# Minibinder swaps against a DUF1080 domain-containing protein

The target is a DUF1080 domain-containing protein from the Bacteroidota/Chlorobiota group.

Target sequence: MIRSTLSPFVLALLILAGCASEEAPQAESEEAPTEAAMTAPSADNPLGNEEGALPPGWEWRFDRGSDFTIGASDTLDTWFVTMTPGWHLTTRPAGIFYHPASVGQGDFTASATIHLFDPGERNEGYGIILGGSDLQGDGQEYLYFLLRRSGEFLVKLRSGSETDELIGWTEHPAVVAWTEEAESTITNSLSVTVGGEIISFMVNDEEVATLEKADLPTDGVVGLRMNHGINVHVSDLAVTPAA

Starting binder sequence: MLLKKLKKLRKKANRKEQAIFFYIIRQSKRNGLNEKELKKYAKKTFKKFENFFSDDMKKLIKEL

Folding the sequences together gives this model.
Amino acid sequence: MIRSTLSPFVLALLILAGCASEEAPQAESEEAPTEAAMTAPSADNPLGNEEGALPPGWEWRFDRGSDFTIGASDTLDTWFVTMTPGWHLTTRPAGIFYHPASVGQGDFTASATIHLFDPGERNEGYGIILGGSDLQGDGQEYLYFLLRRSGEFLVKLRSGSETDELIGWTEHPAVVAWTEEAESTITNSLSVTVGGEIISFMVNDEEVATLEKADLPTDGVVGLRMNHGINVHVSDLAVTPAA
Amino acid sequence: MLLKKLKKLRKKANRKEQAIFFYIIRQSKRNGLNEKELKKYAKKTFKKFENFFSDDMKKLIKEL
């Protein structure tokens, strides 16, 4: 391996190192080191020192204000913890969750692998955001790409307090849906590629939609959006600049 | 085997408990744990997250 070095992907916090500043594209989310690792918790220390803790440097915003609680405690409205590789997130309220240094600019791909746990009868969206700006302010803006248990996807734009459905909930065979044969989770890999004047939306390596970029916000924060009652594990959240 | 029992308990678990079972099962697969290693790993993990499990689930875990 070539390997196993997935944990350093979180350390692509190179973005943290100033991408919120004026630094043009450098967030090299990448691949790779080593053993990958090797780094994963071992049979003898499966949780590591940082497992089970609130992910450092992450921020969040709930759609309905700040009265909701979040942390690494089971008694909170949202449980959000590092669980290598990646994070586990269980939330009652809908919101966005992001690291401010995770930024895409110009041409890039935003991607994540998301494991949805048994949603019961709930058909709530989960997925990624891109182009995030002013995320803690009244003028927040982001583009988002969601899936839900029924095997549908959605593309939507947040502009302050308003949203605009760019592509409404649409069934697509590439989206793995929840079925009674699911053992305990379903898995979907999502990506959004900004290339030139086209934004491409992919699920499990199949393009499910395209939009013209036009004036849509694509430069900015890449992160997560979870609607009400979502229970997911997220891995491989990445911003990959175009070559 | 223990992996099958863990998967069965996960289906009975609440949302936060499910995450811990998922983590155990996933790490078992990633690291190729045999039955002995999985038992040791699961025991350590259940103890670390003890405060997240309901009393009913704790009883079921003890039967593993």

All structures and binding outcomes here are predictions, with no measured affinities behind them.

## 1. A19→G/F52→W

Against the starting binder, the first reference, A19→G/F52→W is predicted to be harmful. Binder A19, on helix 2, rests on target W79 and H88, while F52, on helix 3, lies against target S73, D74 and W79. The variant has no reliable placement. Both swaps alter the packing around W79, and their effects cannot be separated here.

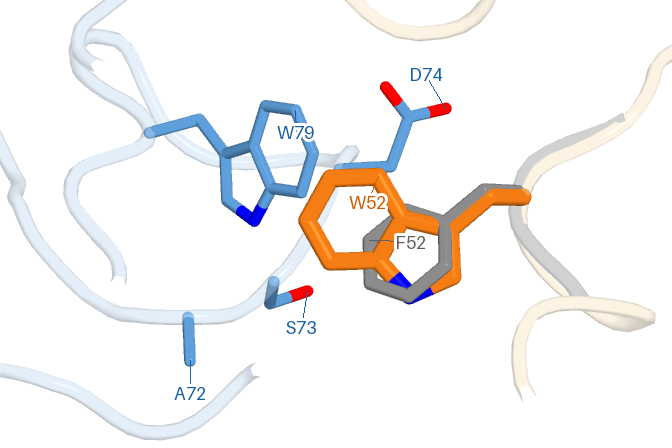
F52→W laid onto the reference pose near target S73, D74 and W79, with the old side chain gray, the new one orange and target residues blue. The close-ups each come from a single predicted structure, whose polar contacts are dashed; the text follows the consensus of the predictions, so the two can differ.

## 2. Y23→E

Y23→E is predicted to be harmless, about level with the reference, and is not kept. Glutamate at this helix 2 position touches target M83 as tyrosine does, and binder K48 picks up contact with target E51. An aromatic ring appears unnecessary for touching M83.

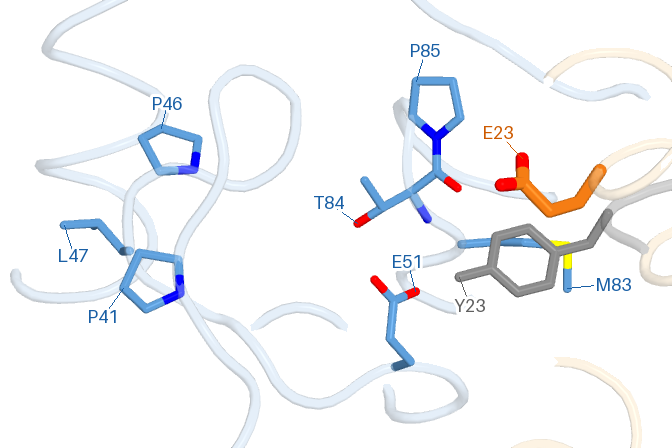
Y23→E with target E51, M83, T84 and P85.

## 3. Y23→R

The prediction for Y23→R is harmful. Tyrosine leans on target M83, whereas the arginine variant cannot be positioned with confidence. A long cationic side chain may fit poorly here, though target E51 is nearby and the contacts give no clear reason.

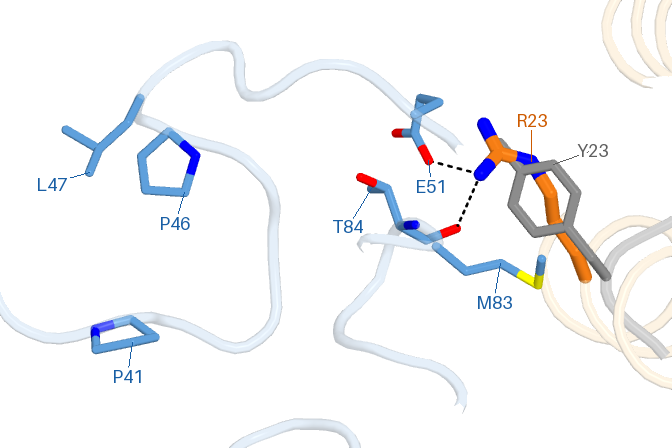
Y23→R with target E51, M83 and T84.

## 4. A19→Q

A19→Q is also predicted to be harmful, and its binding mode is uncertain. Alanine's methyl group sits against the rings of target W79 and H88, which probably leave too little room for a longer, polar side chain.

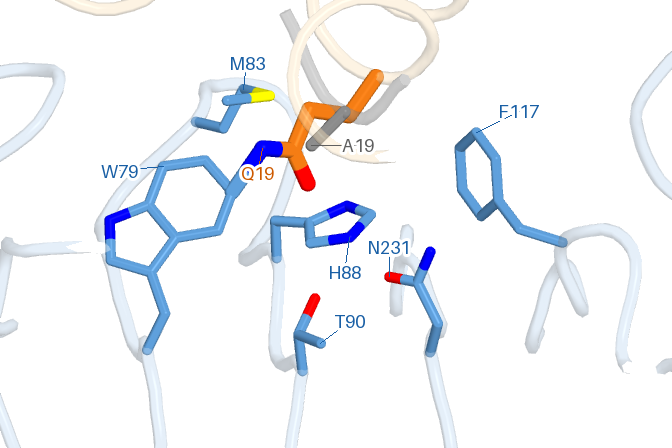
A19→Q with target W79, H88 and F117.

## 5. R26→H/Q27→R

Together, R26→H/Q27→R are predicted to be helpful, and this variant becomes the reference. Both sit on helix 2. H26 keeps arginine's contact with target P85 but gives up its hydrogen bond to H233. R27 trades glutamine's bond to the target T84 backbone for packing against T84 and P85.

Elsewhere, binder Y23 reaches target T84, and salt bridges join binder R30 to target D236 and binder K48 to target E50. Binder R15 loses its backbone hydrogen bond to target N231. The gain may reflect better seating along the T84–P85 loop, but neither swap can be credited alone.

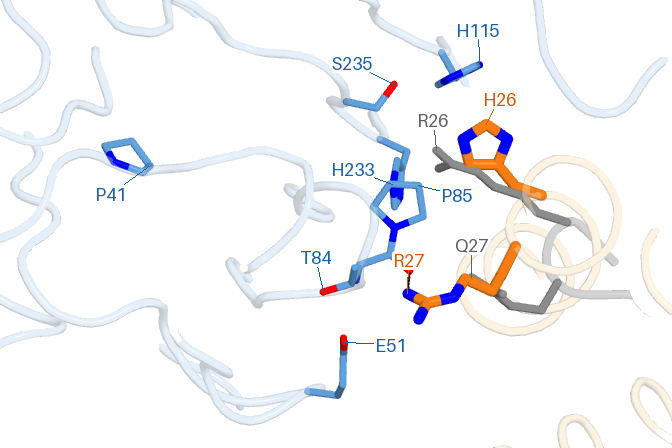
R26→H/Q27→R with target T84, P85, H233 and S235.

## 6. N51→R

N51→R, on helix 3, is predicted to be harmful. The asparagine has no lasting contact with the target, and the arginine variant has no dependable pose, so contacts do not explain the loss.

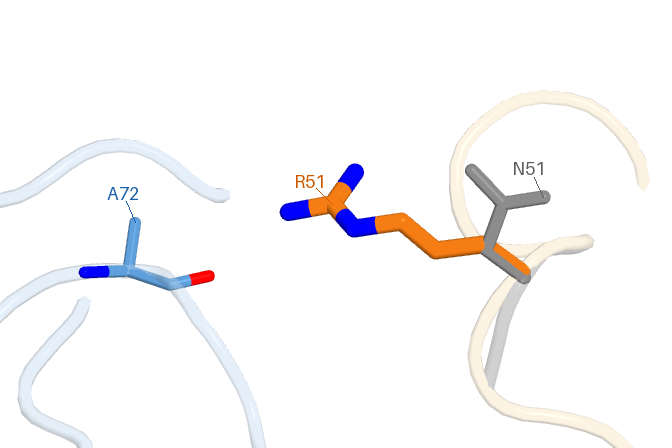
N51→R laid onto the reference pose near target A72.

## 7. A19→V/F22→T

The pair A19→V/F22→T is predicted to be harmful, leaving the complex ill defined. Valine adds a branch where alanine meets target W79 and H88. Threonine removes the helix 2 ring that covers target H115, F117, T185 and H233. Crowding at one site or lost packing at the other could be responsible.

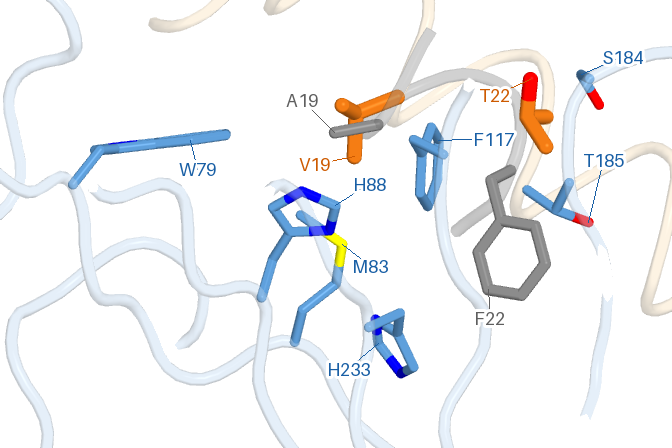
A19→V/F22→T with target W79, H88, F117 and H233.

## 8. R27→S

Shortening the side chain with R27→S is predicted to be harmful. Arginine extends along target T84 and P85, and the serine variant finds no convincing placement. Serine is probably too short to reach this loop as arginine and glutamine do.

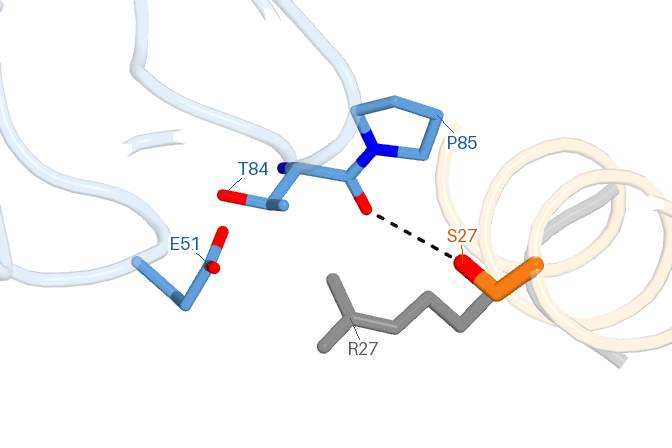
R27→S with target E51, T84 and P85.

## 9. F22→Y/F52→D

F22→Y/F52→D is predicted to be very harmful, with no trustworthy pose. Tyrosine adds a hydroxyl to the ring lying on target H115, F117, T185 and H233. Aspartate replaces the ring against target D74 and W79, plausibly losing packing and repelling D74. The share of each swap is unknown.

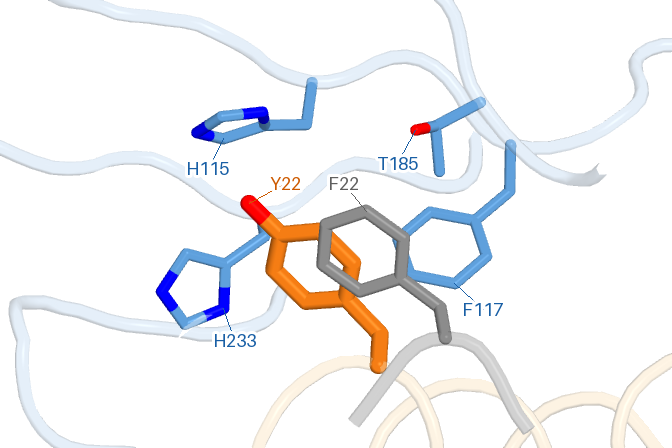
F22→Y with target H115, F117, T185 and H233.

## 10. R15→F/R27→F

For R15→F/R27→F, the predicted effect is harmful and the docking uncertain. Binder R15, on helix 2, hydrogen-bonds to the target G229 backbone and touches N231, while R27 lies along target T84 and P85. Phenylalanine cannot donate that bond, and the pair removes positive charge facing an acidic target. Either swap could account for the decline.

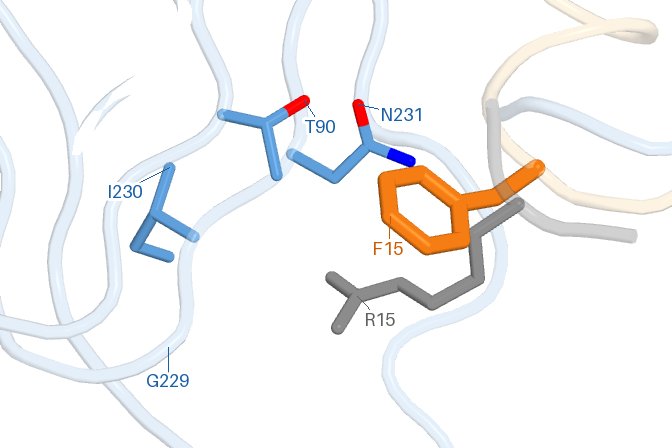
R15→F with target G229, I230 and N231.

## 11. A19→G

On its own, A19→G is predicted to be harmful, again without a settled pose. Glycine removes the methyl group touching target W79 and H88 and tends to destabilize helices. Since glutamine also fares worse, this site seems to suit something small that still fills the space.

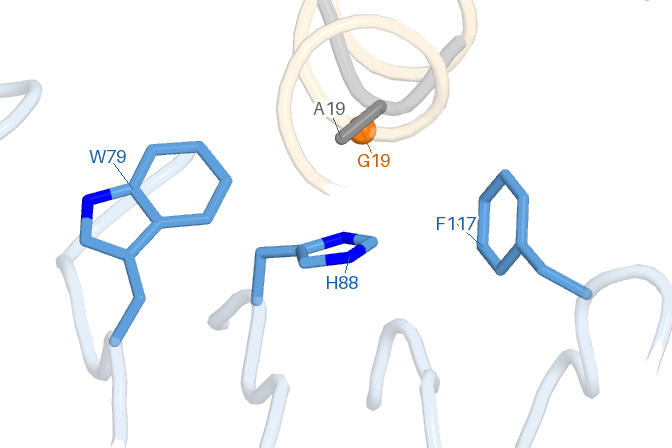
A19→G with target W79, H88 and F117.

## 12. R30→K

Although it keeps the charge, R30→K is predicted to be harmful. This helix 2 arginine forms salt bridges with target D44 and D236 and rests on P85; with lysine, the placement becomes unreliable. Arginine's broad guanidinium group may span the aspartates in a way that a single amine cannot.

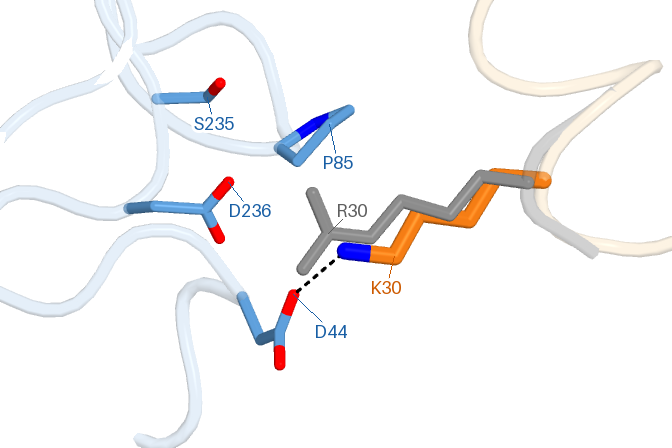
R30→K with target D44, P85 and D236.

## 13. Y23→H

Y23→H is predicted to be very helpful and is carried into the new reference. Tyrosine touches target M83 and T84 and hydrogen-bonds to E51. Histidine keeps the packing but bonds to the T84 backbone instead. Its compact polar ring may fit this loop better than tyrosine, glutamate or arginine does.

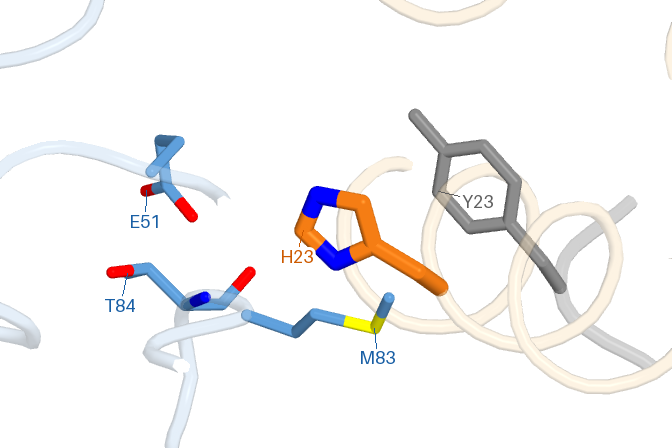
Y23→H with target E51, M83 and T84.

## 14. I20→N

The helix 2 swap I20→N is predicted to be very harmful. Isoleucine only grazes target M83, yet the asparagine variant has no clear binding mode. So light a contact hardly explains the drop; isoleucine may instead support the binder's own fold.

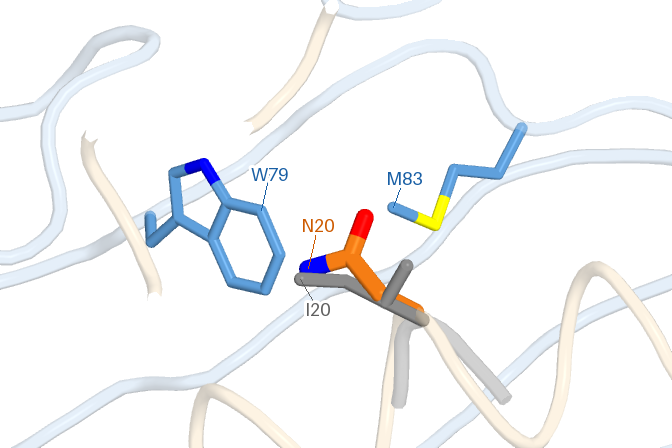
I20→N with target W79 and M83.

## 15. N31→Y

N31→Y is predicted to be very helpful, and the reference now includes it. Asparagine, on helix 2, only brushes target D44, whereas tyrosine lies against target T84 and P85. Aromatic rings pack well on proline, which likely contributes. The gain comes even though binder H23 loses its bond to the target T84 backbone.

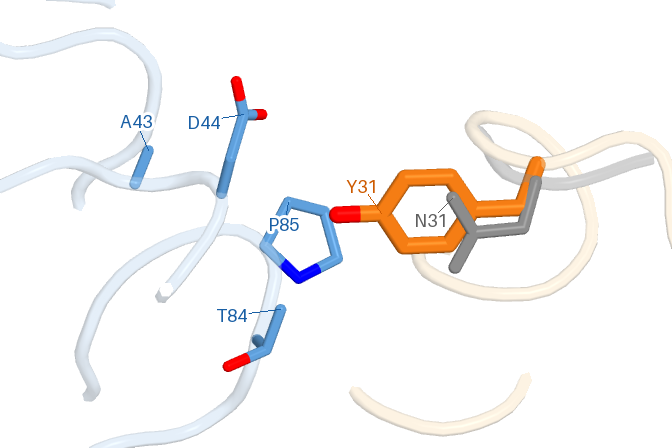
N31→Y with target D44, T84 and P85.

## 16. H23→Y

Restoring tyrosine with H23→Y is predicted to be harmful, so histidine stays. Both residues touch target M83 and T84. Tyrosine adds packing and a hydrogen bond with target E51, but binder R15 loses its bond to the target G229 backbone. The larger ring may shift helix 2, and histidine's advantage apparently does not require its earlier bond to T84.

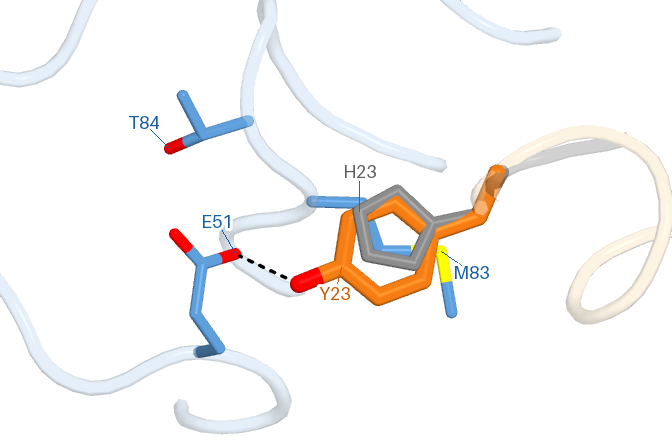
H23→Y with target E51, M83 and T84.

## Final design and target preferences

The best design is variant 15, carrying Y23→H/R26→H/Q27→R/N31→Y. It is predicted to bind far better than the start, with a confidently modelled interface.

Final binder sequence: MLLKKLKKLRKKANRKEQAIFFHIIHRSKRYGLNEKELKKYAKKTFKKFENFFSDDMKKLIKEL

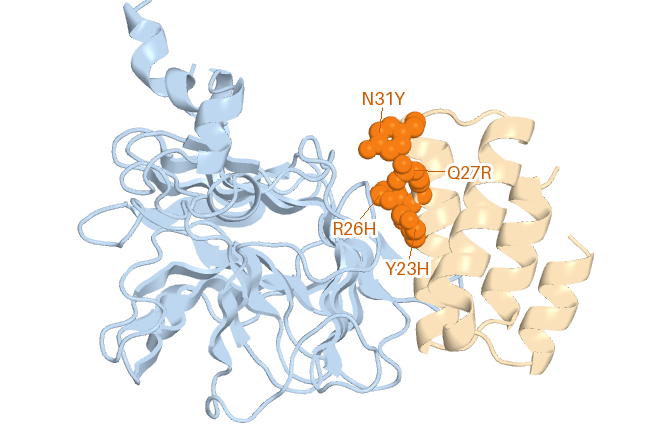
The final complex, with the target pale blue, the binder pale orange and side chains that differ from the start as orange spheres.

The predictions favor a helix 2 that closely follows the target's M83–P85 loop. That means a compact histidine at binder position 23, a long polar side chain at 27 and tyrosine at 31, with H26 supported only alongside R27. They also favor alanine at 19 against target W79 and H88. Binder F22 covers the target patch around F117 and F52 meets target W79, though both are changed only in paired swaps.

Around this packing, the modelled interface matches positive side chains to target acids: binder R10 with E183, K16 with D74, R27 with E51, R30 with D44 and D236, and K48 with E50. Binder R15 bonds to the target G229 backbone.

The predictions disfavor glycine or glutamine at binder position 19, serine at 27, lysine at 30, and arginine at 23 or 51, so positive charge alone is not enough. They also argue against asparagine in place of I20, however little that residue touches the target.